# Side-chain choices in an antibody Fv against DNA damage-inducible protein I

DNA damage-inducible protein I (DinI), from Pseudomonadota, is a small protein of the bacterial SOS response. The site considered here was a largely helical surface, rich in glutamates and bordered by loops and strands. Every structure and binding outcome described below was computed rather than measured.

Target sequence: MRVEITVAKTQTLPPGALDALAEELTRRLNEHFPDDEAHVSVRYASANNLTVMGKGKEAREQVSHILQETWESADDWFPQ

Starting Fv: VH: QITLKESGPTLVKPTQTLTLTCTFSGFYNGLFKIIISWIRQPPGKALEWLASISDDDDKSYNPSLKSRLTVTKDTSKNQVVLTMTNMDPVDTATYYCARQLTRYFGYWGQGTLVTVSS VL: DIQMTQSPSSLSTSVGDRVTITCRASQDIDYYLAWYQQKPGKAPKLLIYDSSRRPSGVASRFSGSGSGTDFTFTISSLQPEDVATYFCQQAYSSSATFGQGTKLEIK

Here is the predicted structure of the unmutated complex.
């Protein structure tokens, strides 16, 4: 399973935030989908976007939920 | 840290209009659509979803209560406001606001008890 | 209107016991079901979503299963801090509805 995330360049995130997000999201996706190794990329772009490849629409919805949970719990995996 | 807090009157008389405000903070805007929902719980009874509003101003209402409910937002203050008309003693409940994570309610305020009584 | 019927309404058991709570939907809701824990005077806490998935930070003793109309929530080994009311929520429709809850106590 490949997951590509873009974060809008207009956002100001601390150094290392995108790499930390990719690492934590990979860990959570591997737990959620144990039979399908996750490969996550996170980069800046012109707009926010989520692309899930190698899975159907149901998996994309599940990945979106996990991403939202991960983003909103950053204090647990990206301490400031 | 994500927080939500309900504020408004704790006592209303029958037929009056209830106005509740949800003030929220700690949301990381820009990546995900923010959806705030109102849910109530009469003492000792089940939770009942009332209304939801998104940051792009999509609104939804419980069909059985839709004629009595209005939900609005003030994005400059990080506030969502619920208005419920023609209050009755059966509307006595704890009122919660919550952040909706996709289809589910992942973060909740502490709730505010509203008593409807003469 | 999708009705959620939960059983039992209350349950008293011992620390270390396995707890099972069921929820039945009035129509097929696929797997769009959540379980919440609520302690007295507190807001609900999401424990299970999509029938069987745990949010980050939720203890592994909590689990869920089922699809369609019949759903099960399990605590594998009851702990003292698990005293609460537990309830389900269907998320199939935009008009979320909730079970009436199961009050869990320790003998």
């Amino acid at each position: 399973m490949r997951v590509e995330i873009t974060v809008a360049k207009t956002q100001t995130l601390p150094p290392g935030a995108l790499d930390a997000l990719a690492e934590e999201l990979t860990r959570r996706l591997n737990e959620h989908f144990p039979d399908d190794e996750a490969h996550v990329s996170v980069r800046y772009a012109s707009a926010n976007n989520l692309t899930v490849m190698g899975k159907g629409k149901e998996a994309r919805e599940q990945v979106s939920h996990i991403l939202q949970e991960t983003w909103e719990s950053a204090d647990d995996w990206f301490p400031q | 840290q994500i927080t939500l807090k309900e504020s408004g009157p704790t006592l209303v008389k029958p037929t009056q209009t209830l106005t509740l405000t949800c003030t929220f903070s700690g949301f990381y805007n820009g990546l995900f659509k923010i959806i705030i929902s109102w849910i109530r719980q009469p003492p000792g009874k089940a939770l009942e979803w009332l209304a939801s509003i998104s940051d792009d101003d999509d609104k939804s209402y419980n069909p059985s209560l839709k004629s009595r409910l209005t939900v609005t937002k003030d994005t400059s203050k990080n506030q969502v406001v619920l208005t419920m008309t023609n209050m009755d003693p059966v509307d006595t409940a704890t009122y919660y606001c919550a952040r909706q994570l996709t289809r589910y309610f992942g973060y909740w305020g502490q709730g505010t008890l509203v008593t409807v009584s003469s | 209107d999708i009705q959620m019927t939960q059983s039992p309404s209350s349950l008293s058991t011992s620390v270390g016991d396995r707890v099972t709570i069921t929820c039945r939907a009035s129509q097929d809701i696929d797997y769009y079901l959540a379980w919440y824990q609520q302690k007295p005077g507190k807001a609900p806490k999401l424990l299970i979503y999509d029938s069987s998935r745990r949010p980050s930070g939720v203890a592994s003793r909590f689990s869920g299963s089922g699809s369609g109309t019949d759903f099960t929530f399990t605590i594998s080994s009851l702990q003292p801090e698990d005293v609460a009311t537990y309830f389900c929520q269907q998320a199939y429709s935009s008009s979320a509805t909730f079970g009436q809850g199961t009050k869990l106590e320790i003998k």

Numbering runs sequentially along each chain and follows no antibody convention. In the starting model, CDR-H1 lay against target Gln11, Asn48, Leu67, Gln68 and Trp71, while CDR-H3 met target Glu61, His65, Gln68 and Glu72. The light chain reached target His32, Glu58, His65 and Glu69. Each variant was compared with the parent, meaning the best design up to that point.

## The heavy-chain loops and CDR-L3

Heavy F32S was predicted to be unfavorable for binding. In CDR-H1, Phe32 had rested against target Leu67, Gln68 and Trp71, whereas the serine variant could not be placed reliably on the target. A small hydroxyl side chain presumably could not replace an aromatic ring on this largely nonpolar patch, and phenylalanine was retained.

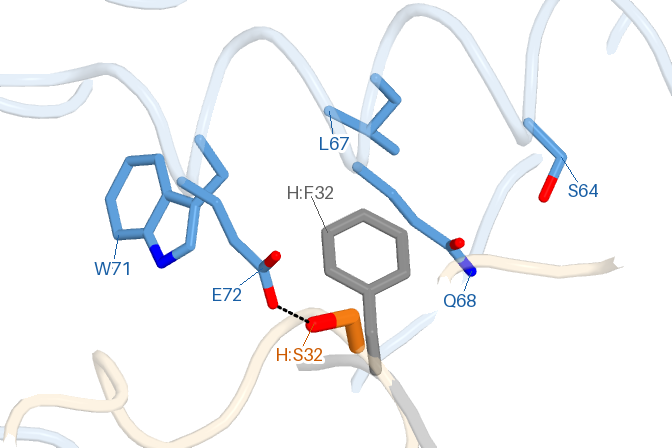
Heavy F32S, with the old side chain in gray, the new one in orange, and target Ser64, Leu67, Gln68, Trp71 and Glu72 in blue. The close-ups each come from a single predicted structure, whose polar contacts are dashed; the text follows the consensus of the predictions, so the two can differ.

Relative to the parent, light S95P did essentially nothing to modelled binding. Neither serine nor proline at this CDR-L3 position kept a consistent contact with the target, which probably explained the tolerance. Heavy Leu101 gained packing against target His65, but the parent remained as it was.

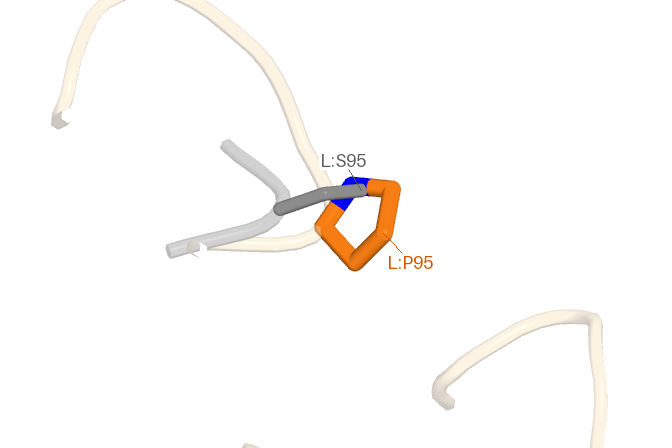
Light S95P, with no target residue near enough to be drawn.

Heavy Y104H was predicted to leave the Fv a poorer binder. Tyr104 of CDR-H3 had only grazed target His65, yet the histidine variant gave no dependable binding geometry. So marginal a contact did not explain the loss, although the tyrosine may have helped to support its own loop.

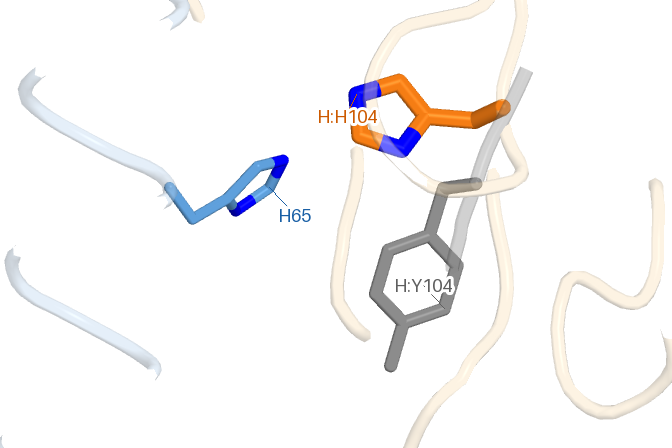
Heavy Y104H beside target His65.

Heavy T102L looked like a step backward in the prediction. Thr102, also in CDR-H3, had both packed against target His65 and formed a hydrogen bond with it. With leucine, the arrangement of the complex became uncertain. Because a leucine side chain cannot form hydrogen bonds, the result suggested that this position needed a polar group.

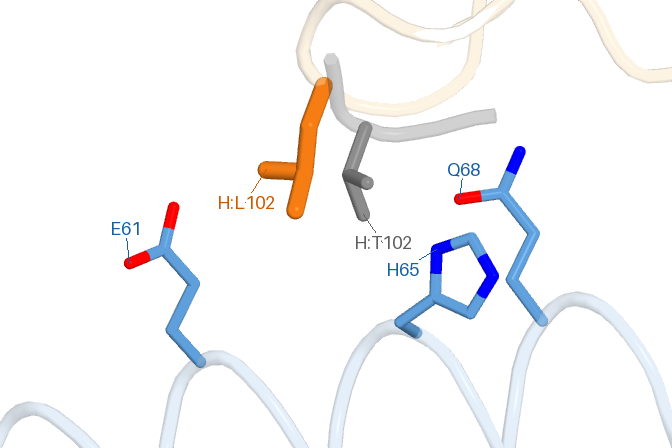
Heavy T102L, laid onto the parent's pose, with target Glu61, His65 and Gln68.

## CDR-L2 and the heavy-chain leucines

With light P55Q, predicted engagement with the target intensified greatly. Pro55 of CDR-L2 had scarcely reached target Glu69, but glutamine formed hydrogen bonds to both His65 and Glu69. Its longer side chain, ending in an amide that can donate and accept, apparently suited this polar pair.

Elsewhere, heavy Leu101 gained packing against target His65 and light Tyr32 against target Glu61, while heavy Tyr107 lost its packing against target Glu72. This variant became the parent.

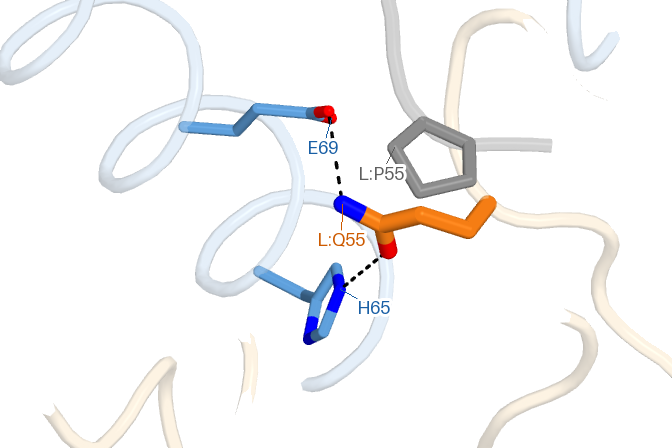
Light P55Q with target His65 and Glu69.

For heavy L31I, the direction of computed binding was sharply downward. Leu31 of CDR-H1 had lain against target Asn48 and Trp71, and isoleucine kept these contacts and added Leu67. Other interactions were reshuffled: heavy Arg103 gained a salt bridge to target Glu61, for example, while light Tyr31 lost its hydrogen bond to that residue and heavy Leu101 left target Glu69.

These exchanges did not readily explain so large a decline. Isoleucine branches at the β-carbon, next to the backbone, and may have strained the loop.

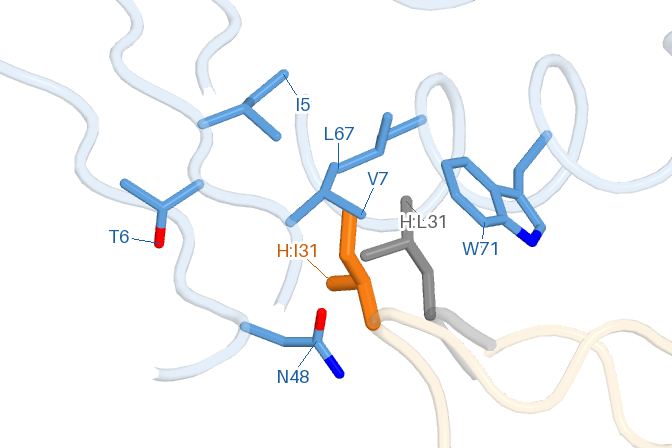
Heavy L31I among target Ile5, Thr6, Val7, Asn48, Leu67 and Trp71.

Heavy L101K was strongly unfavorable for predicted binding. Leu101 of CDR-H3 had nestled against target His65, Gln68 and Glu69, and no reliable complex emerged with lysine. A positive charge might seem suited to an acidic surface, but polar residues also offer carbon atoms for packing, and leucine probably covered these better than a flexible, charged chain could.

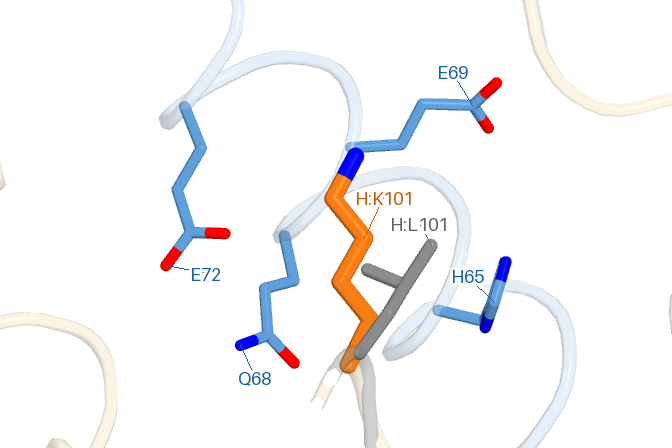
Heavy L101K with target His65, Gln68, Glu69 and Glu72.

Light R54A made essentially no difference to computed binding. Arginine and alanine at this CDR-L2 position each made only glancing contact with target His32, so the long side chain and its charge appeared to contribute little. The substitution was not carried forward.

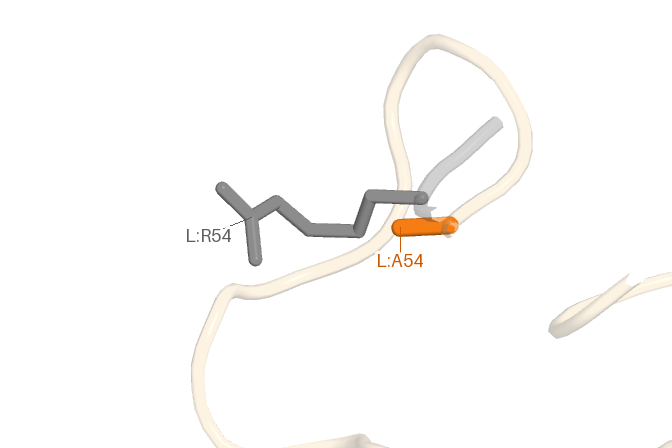
Light R54A, with no target residue close enough to appear.

## Around target Glu61 and His65

Light Y32E was predicted to make a poorer binder than the parent. Tyr32 of CDR-L1 had packed against target Glu61 and hydrogen-bonded to it. The substitution replaced these interactions with a carboxylate close to the target's own, so lost contact and charge repulsion probably both contributed.

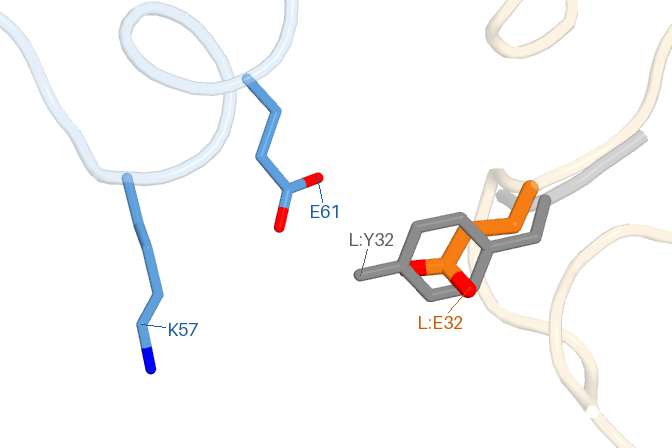
Light Y32E with target Lys57 and Glu61.

Heavy T102Q looked like an improvement in the model. Glutamine gave up the threonine's hydrogen bond to target His65, but preserved the packing there and the backbone hydrogen bond to Gln68. It also hydrogen-bonded to target Ser64 and Gln68 and packed against Ser64.

Taken with the leucine result, this suggested that a longer side chain helped when it ended in a polar group. The new parent carried light P55Q + heavy T102Q.

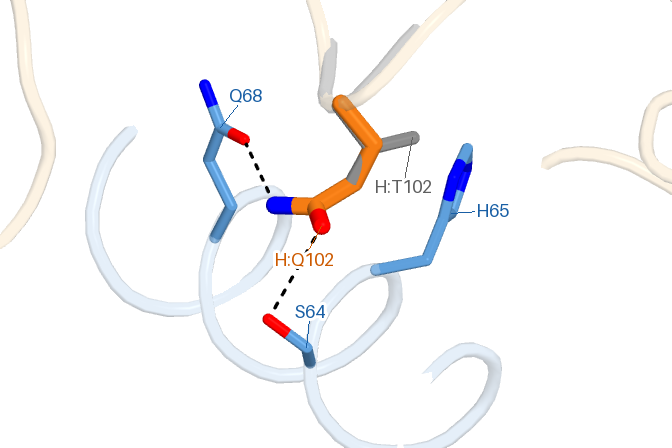
Heavy T102Q with target Ser64, His65 and Gln68.

## CDR-H1 and the light-chain framework

With heavy L31V, modelled engagement faded markedly. In this parent, Leu31 contacted target Asn48, Leu67 and Trp71, whereas the valine variant had no trustworthy placement. Valine is shorter than leucine and shares the β-branch of isoleucine. The large penalty for both replacements implied that leucine's shape mattered beyond its hydrophobicity.

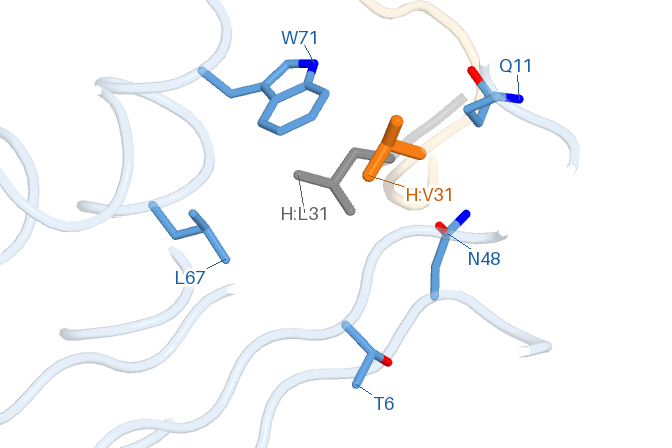
Heavy L31V among target Thr6, Gln11, Asn48, Leu67 and Trp71.

For light Y49G, predicted binding moved downward. This framework tyrosine had leaned against target His65, and glycine made no lasting contact. Light Asp50 gained a hydrogen bond to that histidine and light Arg53 reached target Ile66. However, heavy Leu101 shifted from target His65 and Glu69 to Glu72, and heavy Gln100 lost its backbone hydrogen bond to target Gln68. The ring therefore seemed to help position CDR-H3 as well.

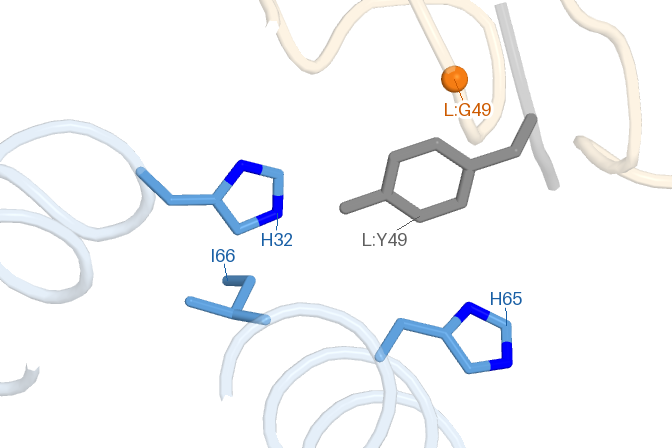
Light Y49G with target His32, His65 and Ile66.

Heavy N29L was favorable for computed binding. Asn29 of CDR-H1 had merely brushed target Gln11 in the parent, while leucine packed against target Val7, on a strand, and Trp71, on a helix. Covering this nonpolar surface was the likely benefit.

Nearby in the heavy chain, Gln1 gained contact with target Asp75, Leu31 reached target Asn49, and Tyr28 formed a backbone hydrogen bond to target Gln11. Heavy Tyr28 and Leu31 ceased to pack against target Trp71, as did light Tyr32 against target Glu61. N29L joined the earlier substitutions in the parent.

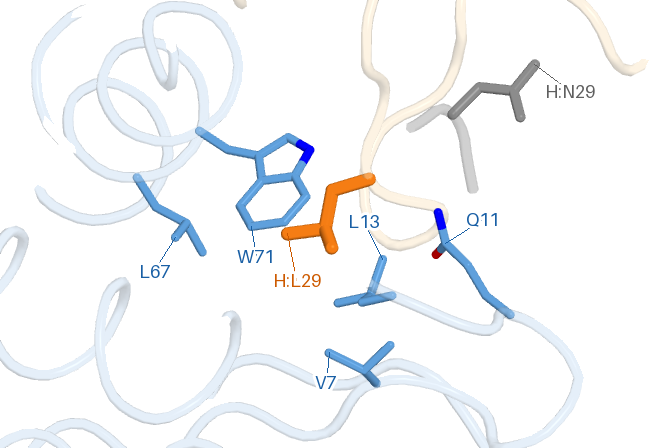
Heavy N29L, with the old binder laid onto the new pose, among target Val7, Gln11, Leu13, Leu67 and Trp71.

## Heavy-chain contacts from target His65 to Glu72

Relative to this parent, heavy L101W reduced predicted binding. Tryptophan kept the leucine's contacts with target Gln68 and Glu69, but exchanged His65 for packing and a hydrogen bond at Glu72. Heavy Gln100 and Gln102 both lost backbone hydrogen bonds to target Gln68, and Gln102 no longer packed against target Ser64. The bulky indole apparently made its own contacts at its neighbors' expense.

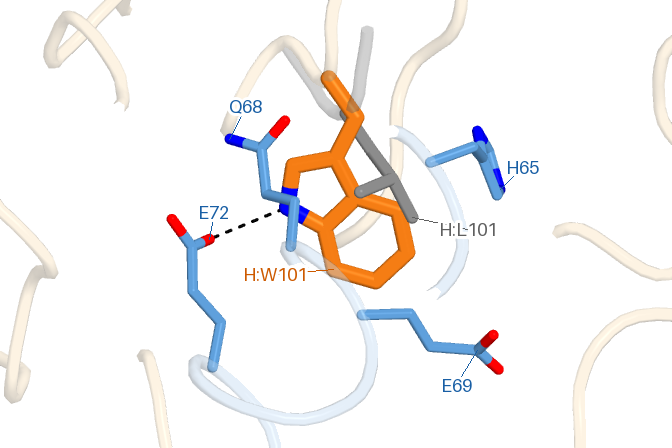
Heavy L101W with target His65, Gln68, Glu69 and Glu72.

Heavy Y104V was predicted to leave the Fv a weaker binder. Valine, like tyrosine, hardly touched target His65, and light Arg53 lost its packing against target Phe33. Direct contact again explained little. Since histidine had also fared worse, the large tyrosine ring may have served a structural role within the Fv.

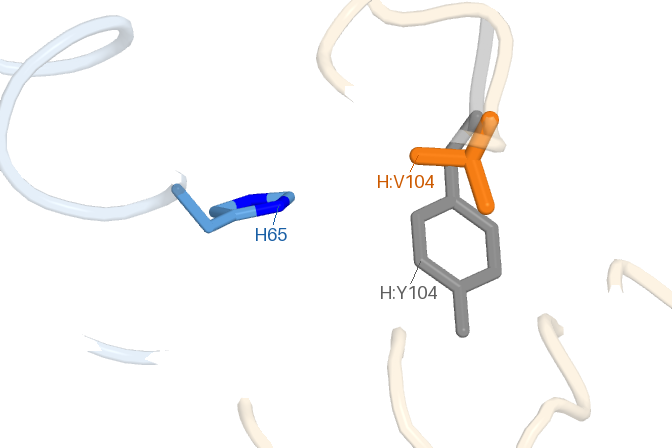
Heavy Y104V beside target His65.

Heavy L29V looked like a setback for modelled binding. Where leucine had packed against target Val7 and Trp71, valine only skimmed Gln11 and Trp71. Heavy Tyr28 and Leu31 returned to target Trp71, and Tyr28 also met target Ala74, but the neighboring contacts gained with N29L disappeared. Valine was probably too short to span the patch.

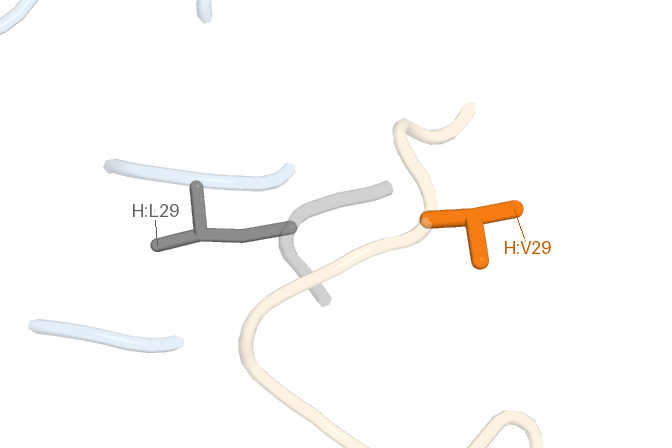
Heavy L29V, with the old binder laid onto the new pose and no target residue near enough to be drawn.

With heavy Y107H, predicted engagement remained about steady. Tyr107 of CDR-H3 was again packed against target Glu72 in this parent, and histidine barely reached it. Heavy Phe27 and Tyr104 gained packing against target Leu13 and His65, respectively. Meanwhile, heavy Gln1 and Leu29 lost packing against target Asp75 and Val7, and light Tyr31 lost its hydrogen bond to target Glu61. These changes may have offset one another, and tyrosine was kept.

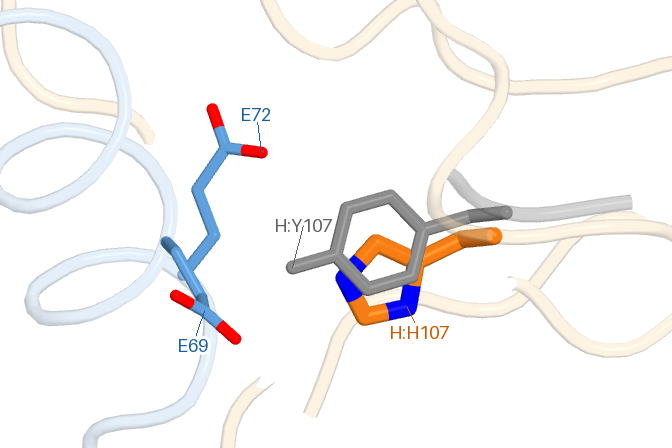
Heavy Y107H with target Glu69 and Glu72.

## The interface as a whole

The best design combined light P55Q + heavy T102Q + heavy N29L. It was predicted to bind far better than the starting Fv, and its interface was modelled with confidence.

Final Fv: VH: QITLKESGPTLVKPTQTLTLTCTFSGFYLGLFKIIISWIRQPPGKALEWLASISDDDDKSYNPSLKSRLTVTKDTSKNQVVLTMTNMDPVDTATYYCARQLQRYFGYWGQGTLVTVSS VL: DIQMTQSPSSLSTSVGDRVTITCRASQDIDYYLAWYQQKPGKAPKLLIYDSSRRQSGVASRFSGSGSGTDFTFTISSLQPEDVATYFCQQAYSSSATFGQGTKLEIK

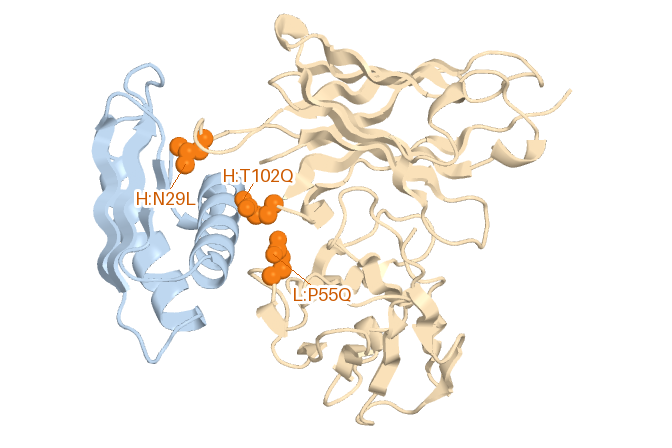
The final complex, with the target in pale blue, the binder in pale orange and the side chains that differ from the start as orange spheres.

Along the polar helical surface formed by target Ser64, His65, Gln68 and Glu69, the predictions favored glutamines at heavy 102 and light 55 for hydrogen bonding, with leucine at heavy 101 and tyrosine at light 49 for packing. Around target Val7, Asn48, Leu67 and Trp71, they favored hydrophobic side chains of suitable reach and shape: leucines at heavy 29 and 31 and phenylalanine at heavy 32. Tyrosine was preferred at light 32, facing target Glu61, and at heavy 104 despite its slight contact. Light 54, light 95 and heavy 107 tolerated the replacements tried.

The predictions disfavored β-branched residues at heavy 29 and 31, lysine or a bulky ring at heavy 101, nonpolar leucine at heavy 102, a negative charge beside target Glu61, and smaller replacements for the aromatic residues at heavy 32, heavy 104 and light 49.